The binder covered a largely nonpolar patch on a bacterial bleomycin resistance protein. A loop bearing a proline and a tryptophan formed one side, and a valine, a phenylalanine and a leucine near the C terminus formed the other. Exposed backbone among them offered partners for hydrogen bonds.

Target sequence: MSCARNAKDGSFGMGEPYFTRGIPMLPVANLRRAIDFYVDTLGFRLGFNAGTFGGVRRDAIEIHFSLADEASPGERTGCRIEVTEIHGLYRAFRDAGAIDPAGDIGPKPWGTTEFTVRDPDGNALTFVEVFGLGS

Starting minibinder, 90 residues: MSKKQKEIVKAKMREFIDKYATSEEMTPENKEMLMANKESQLEKAKTPEQAAELLKLLVEHILMFNPEFKDKEKEMLKEVEEVGKKISKQ

Predicted complex (target, then binder):
Amino acid sequence: MSCARNAKDGSFGMGEPYFTRGIPMLPVANLRRAIDFYVDTLGFRLGFNAGTFGGVRRDAIEIHFSLADEASPGERTGCRIEVTEIHGLYRAFRDAGAIDPAGDIGPKPWGTTEFTVRDPDGNALTFVEVFGLGS
Amino acid sequence: MSKKQKEIVKAKMREFIDKYATSEEMTPENKEMLMANKESQLEKAKTPEQAAELLKLLVEHILMFNPEFKDKEKEMLKEVEEVGKKISKQ
């Protein structure tokens, strides 16, 4: 679309950029193993698998993976994922054996309830629900 | 909600945190994170009633981590009600 847009449509803002969402990129030693974990254990759906790069989705969340040559490349990486109904999610992931014992569910002084899952590559996924109006 | 209504609520949030979030777990860093999380929720609030509910939930959260102030709960909730009435008139 041309930016010969006229001035009466000020909502274009002269083509001003707009940020829509973030997509964390997590390093993995084995792409198929990582995708299988997120799909089979964490209930994501496969987005794509391009051999050295892949992705999964669940609801509004997308995560990408890049193939790394370290054995545990995710040891110091991860992301935080805000969710609703965190206690129900926790029970499902606990039943699947996915909960990191060092990050068991609990309220935090900063106003959230949180728990952590570690994927097979060591990436820490911290699931967060902000205590409040629900979402 | 208007900018003025949000500023009134933020001021009360900060006052509650400063006054009552005093346990060792309420480090300066944790208080700043708590306030930031509450501000983010407030930016999404669409009605004065939702903003008042956020204040009520902040009271409950503070008392969870600062149980020595449990006997102040009624006073704090009365202040929440007063803010709710004030911003409903804005």

Every structure and binding outcome described here was computed, and none was measured. Residues numbered above 100 always belong to the target, and replacements are always in the binder.

At the start, binder helix 2 gathered Asn30, Met33 and Leu34 around target Trp110, while Asn37, Lys38 and Gln41 hydrogen-bonded to target backbone. Helix 3 laid Phe65 across Pro107, Lys108 and Pro109, bonded His61 to the Pro109 backbone, and reached Phe131 and Leu133. Each round modified the best design so far, the incumbent.

Round 1 introduced N30L+L54W+M64R. Next to the incumbent, this variant was predicted to bind far worse. The original side chains had rested on target Pro109 and Trp110, on Leu133, and on Pro107, respectively. No reliable complex emerged, so the damage could not be traced to any one site.

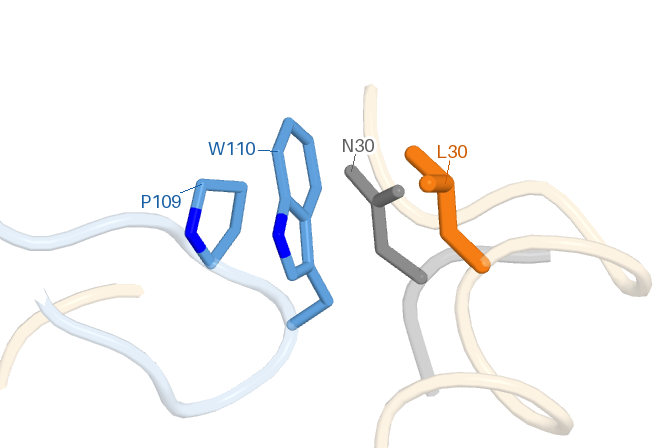
N30L beside target Pro109 and Trp110, with the old side chain gray, the new one orange and target residues blue. These views use one predicted model apiece and draw its polar contacts as dashes; the description keeps to bonds found in a majority of the models.

Round 2 put L34F+Q50H+E60Q on the binder: predicted binding fell sharply. Binder Leu34 had touched Trp110, Gln50 had touched Leu133, and Glu60 had touched Phe131. A rigid ring at position 34 may have suited the tryptophan loop poorly, but the variant could not be placed well enough to tell.

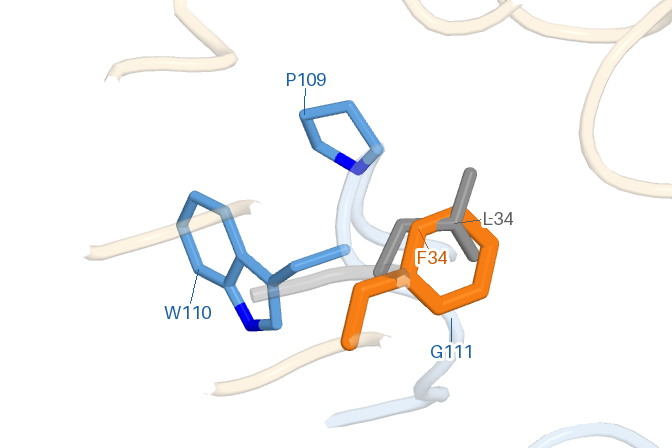
L34F beside target Pro109, Trp110 and Gly111.

In round 3, variant E25Q+Q41L+F65Y behaved in the predictions as a compromised binder. Its Tyr65 hydrogen-bonded to the backbone of Pro107 and Lys108, while Leu41 gave up the glutamine's bond to Phe131, and position 25 still only grazed Pro109. Binder Glu60 and His61 also lost touch with Phe131. The new hydrogen bonds apparently did not repay these losses.

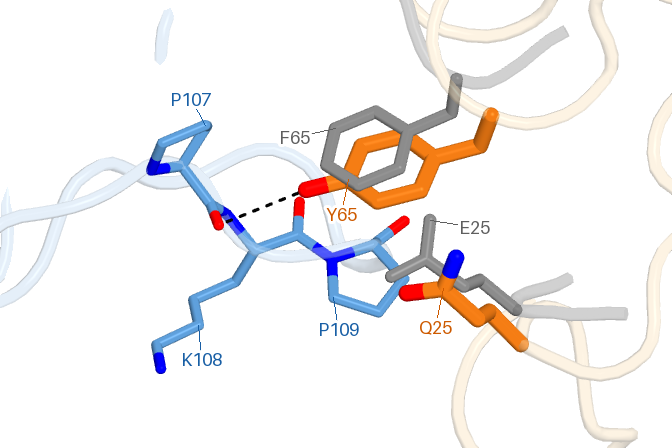
F65Y and E25Q with target Pro107, Lys108 and Pro109.

The Q41W+L54H+F65H mutant of round 4 was expected to bind far less avidly than the incumbent. It altered the binder's partners for Val130 and Phe131, for Leu133, and for the Pro107 to Pro109 stretch. Disturbing both sides of the patch may explain why no dependable arrangement was found.

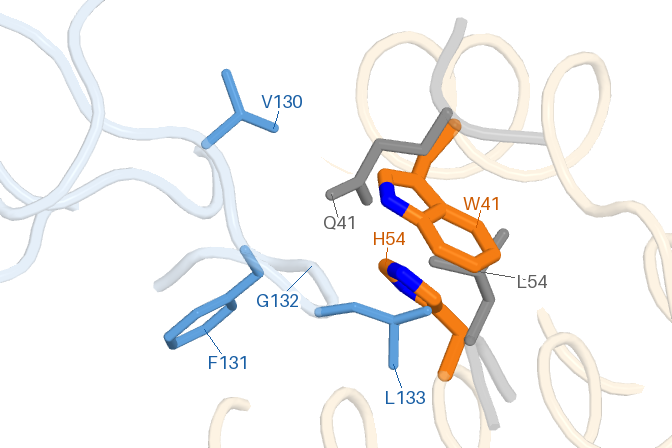
Q41W and L54H with target Val130, Phe131, Gly132 and Leu133.

For round 5, E25A+L34A+L54Y, the prediction read: probably a much worse binder. Binder Glu25 had hardly reached the target, whereas Leu34 and Leu54 had lain against Trp110 and Leu133. Alanine offers a tryptophan much less surface than leucine does, a plausible cost, though there was no trustworthy complex to inspect.

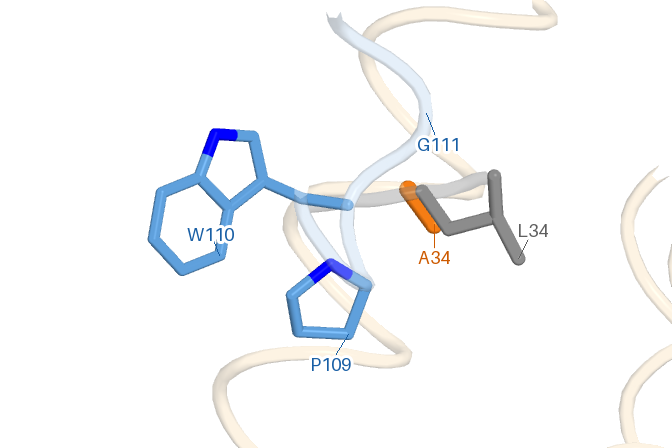
L34A, overlaid on the earlier design's pose, with target Pro109, Trp110 and Gly111.

In round 6, A36S+E60K+K86E left the design about as good a binder in the predictions. Binder positions 36 and 86 had no steady target contact before or after, and Lys60 merely brushed Phe131 where glutamate had leaned on it. That contact therefore seemed dispensable. The starting design remained the incumbent.

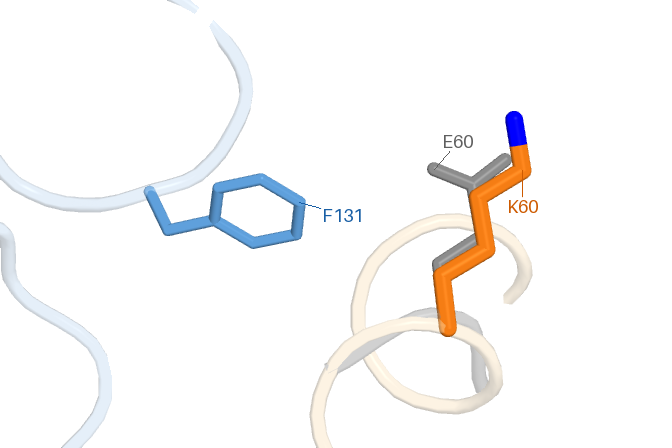
E60K beside target Phe131.

Round 7 tried E53K+E60D+F65R, which was predicted to bind far worse than the incumbent. The binder's two glutamates had touched Leu133 and Phe131, and Phe65 had covered Pro107 through Pro109. Aromatic rings stack well on prolines, whereas arginine would bring a positive charge toward target Lys108. This explanation stayed tentative, since the variant had no convincing placement.

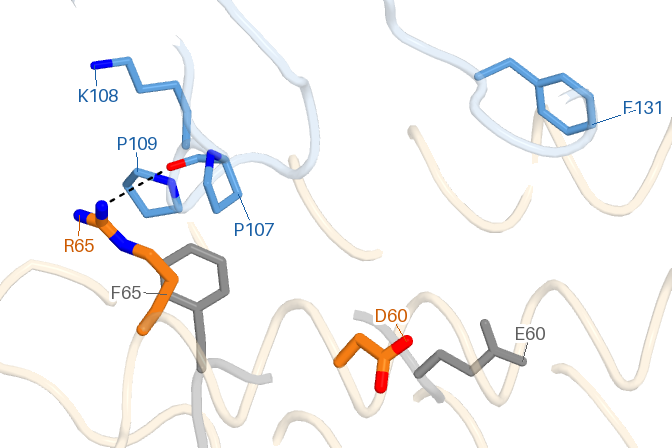
F65R and E60D with target Pro107, Lys108, Pro109 and Phe131.

With M33S+N37H+E53D in round 8, predicted binding went down. Binder Ser33 scarcely reached Trp110, and His37 traded the asparagine's hydrogen bond to the Trp110 backbone for contact with Thr112 and Val130. Binder Asn30 also left Trp110, and the shorter Asp53 nearly lost Leu133. A looser hold on the tryptophan was a likely cause.

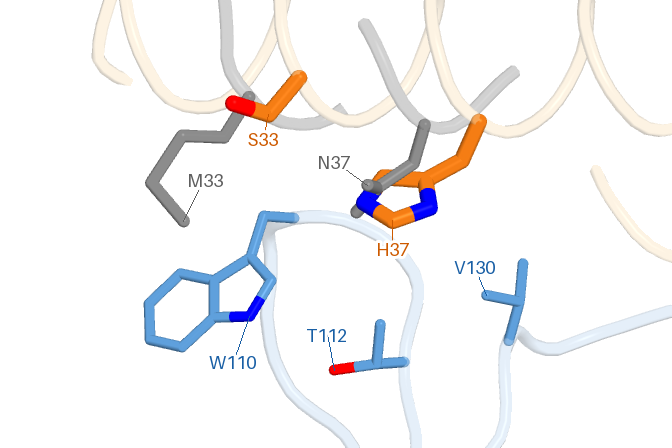
N37H and M33S with target Trp110, Thr112 and Val130.

In round 9, variant M33R+K38T+H61N behaved in the predictions as an improved binder. Its Arg33 kept contact with Trp110, as a long side chain with an aromatic-friendly cation can, although it lay near the like charge of target Arg80. Binder Thr38 nestled against Phe131 instead of bonding to its backbone. Asn61 bonded to the backbone of Lys108, where histidine had used Pro109, and still touched Phe131.

Nearby, binder Asn37 gained Val130, and Gln41 exchanged its hydrogen bond for packing against Phe131 and Gly132, while Asn30 left Pro109 and Glu60 left Phe131. A closer fit of helix 2 around Val130 and Phe131 may have helped, but no replacement was tested alone. All three passed into the new incumbent.

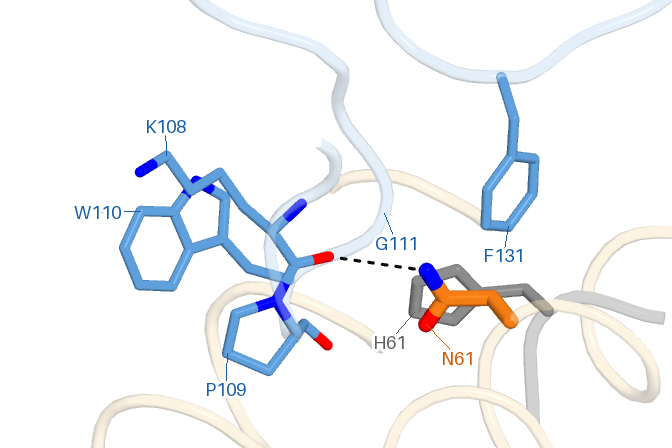
H61N with target Lys108, Pro109, Trp110, Gly111 and Phe131.

The N30G+Q41K+L57V mutant of round 10 was expected to bind less avidly than this incumbent. Its Gly30 all but lost Trp110, Lys41 kept only Val130, and Val57 held Phe131 but no longer reached Gly132. Binder Gln50 and Leu54 left Leu133, though Leu54 found Phe131 and Glu60 found Leu133. The interface appeared thinner overall.

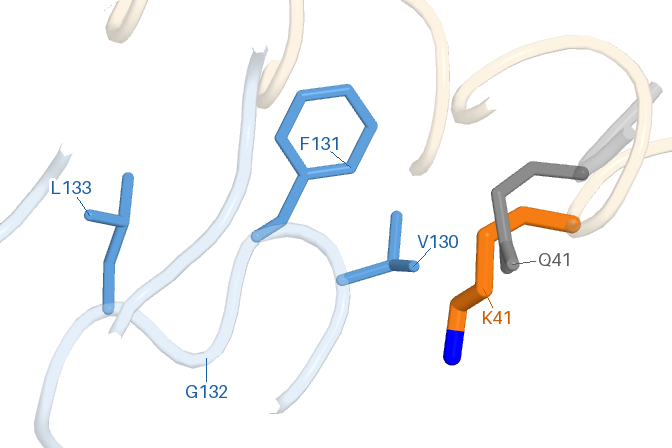
Q41K with target Val130, Phe131, Gly132 and Leu133.

Round 11, E25R+L34A+N61H, was computed to be probably a far worse binder. It removed binder Leu34 from Trp110 and Phe131, undid the asparagine bonded to Lys108, and reversed a peripheral charge near Pro109. No reliable complex resulted. Both variants containing L34A had now fared badly, which cast suspicion on it without isolating it.

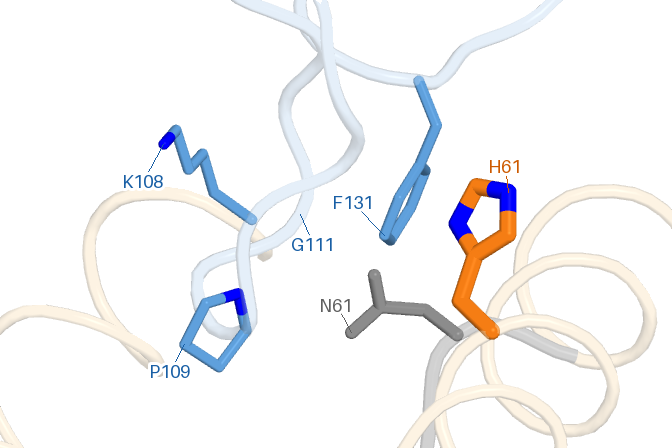
N61H, overlaid on the earlier design's pose, with target Lys108, Pro109, Gly111 and Phe131.

In round 12, N30L+T38M+F65L left the design a much weaker predicted binder. The outgoing residues had met Trp110, Phe131 and the Pro107 to Pro109 stretch, and the new contacts could not be established. Every incoming side chain was hydrophobic, suggesting that nonpolar character alone did not satisfy this patch.

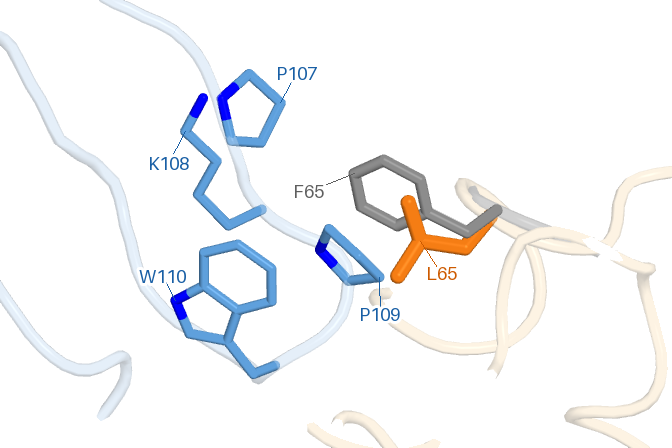
F65L, overlaid on the earlier design's pose, with target Pro107 through Trp110.

Next to the incumbent, the E53D+L54D+L58F variant of round 13 was predicted to bind far worse. Binder Glu53 had touched Leu133, Leu54 had touched Gly132 and Leu133, and Leu58 had touched Phe131. Adjacent aspartates may have destabilized helix 3, or the larger Phe58 may have crowded its neighbors. The modelled complex was too uncertain to decide.

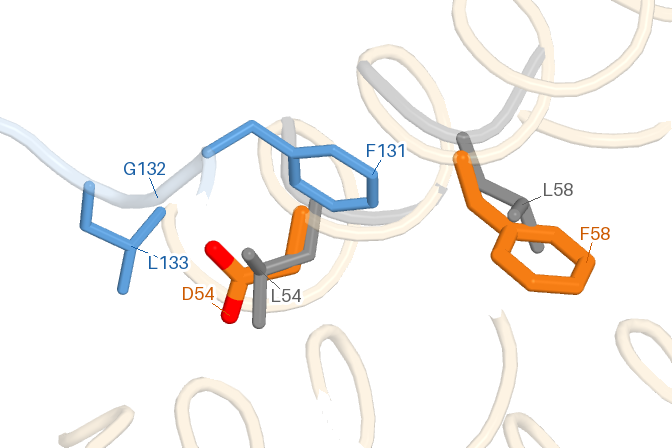
L54D and L58F, overlaid on the earlier design's pose, with target Phe131, Gly132 and Leu133.

Round 14 put Q41L+L54Q+E60K on the binder: predicted binding rose. Its Leu41 lay against Val130 and Phe131, a good nonpolar match. Gln54 withdrew from Gly132 and Leu133 and only skimmed Phe131, while Lys60 reached Leu133, presumably with its long hydrocarbon stem, where glutamate had made no steady contact. Binder Gln50 lost Leu133, and Leu57 lost Gly132.

Q41L had appeared in a losing variant in round 3, and E60K in a neutral one in round 6. By now binder Gln41 had already lost its backbone hydrogen bond, so leucine may have cost less, though the accompanying replacements also differed. All three were carried forward.

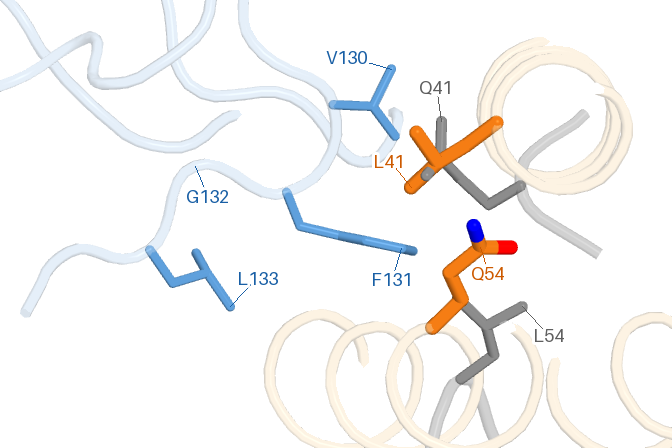
Q41L and L54Q with target Val130, Phe131, Gly132 and Leu133.

In round 15, variant M26L+N30Y+L34F behaved as a poorer binder when modelled. Its Leu26 and Tyr30 retained Pro109 and Trp110, respectively, and Phe34 spread from Trp110 onto Pro109 and Gly111. However, binder Glu25 lost Pro109, and Asn61 lost Phe131. The added bulk may have nudged the helices out of their seat.

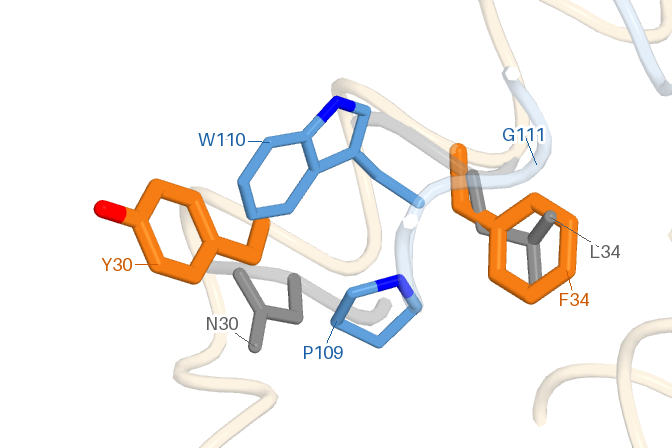
L34F and N30Y with target Pro109, Trp110 and Gly111.

The R33Q+L41N+F65W mutant of round 16 was expected to bind less avidly than the incumbent. Its Gln33 kept Trp110 without the like charge near target Arg80, and Trp65 kept the phenylalanine's contacts while adding a bond to the Lys108 backbone. Neither change explained the decline. The visible loss was at binder position 41, where the polar asparagine no longer touched Phe131.

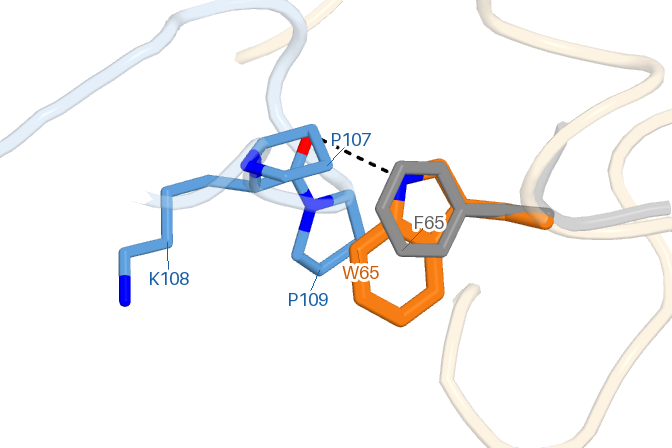
F65W with target Pro107, Lys108 and Pro109.

For round 17, R33Q+L34V+F65H, the prediction was of a probably much worse binder. Binder Arg33 and Leu34 had both touched Trp110, and Phe65 had spanned Pro107 through Pro109. Valine is shorter than leucine and less suited to helices, and histidine is smaller and more polar than phenylalanine. Either could have hurt, but no credible complex was available to show how.

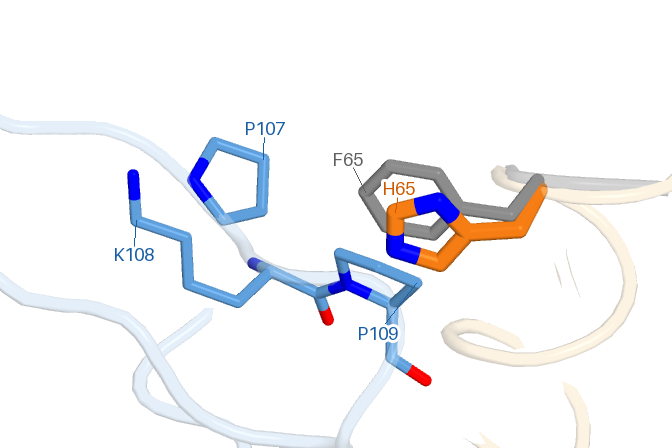
F65H, overlaid on the earlier design's pose, with target Pro107, Lys108 and Pro109.

The best design overall came from round 14 and carried M33R+K38T+Q41L+L54Q+E60K+H61N. It was predicted to bind far better than the start, and its interface was modelled with confidence.

Final sequence: MSKKQKEIVKAKMREFIDKYATSEEMTPENKERLMANTESLLEKAKTPEQAAEQLKLLVKNILMFNPEFKDKEKEMLKEVEEVGKKISKQ

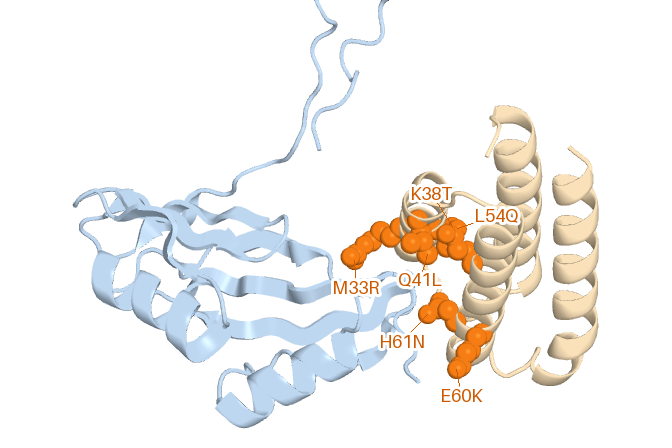
The whole final complex, with the target pale blue, the binder pale orange and side chains that differ from the start as orange spheres.

The predictions favored a binder that held both sides of the patch, although grouped replacements made each positional preference an inference. Around target Trp110, they favored Leu34, Asn30, a long side chain at binder position 33, and Asn37 bonded to the backbone. Along target Pro107 to Pro109, they favored binder Phe65, supported by Met64, Met26 and Glu25, with Asn61 bonded to the Lys108 backbone. Around target Val130 and Phe131, they favored modest, mostly nonpolar binder side chains: Thr38, Leu41, Leu57 and Leu58. Binder Lys60 covered Leu133, and Lys44 formed a salt bridge with target Glu82.

The predictions disfavored every variant that replaced binder Asn30, Leu34 or Phe65. Binder position 54 accepted glutamine, while aromatic rings and aspartate appeared there only in variants that fared far worse. Extra hydrogen bonds or larger rings did not rescue designs that lost contact with target Phe131, so the predictions favored preserving the fit around that ring and Trp110 before adding anything new.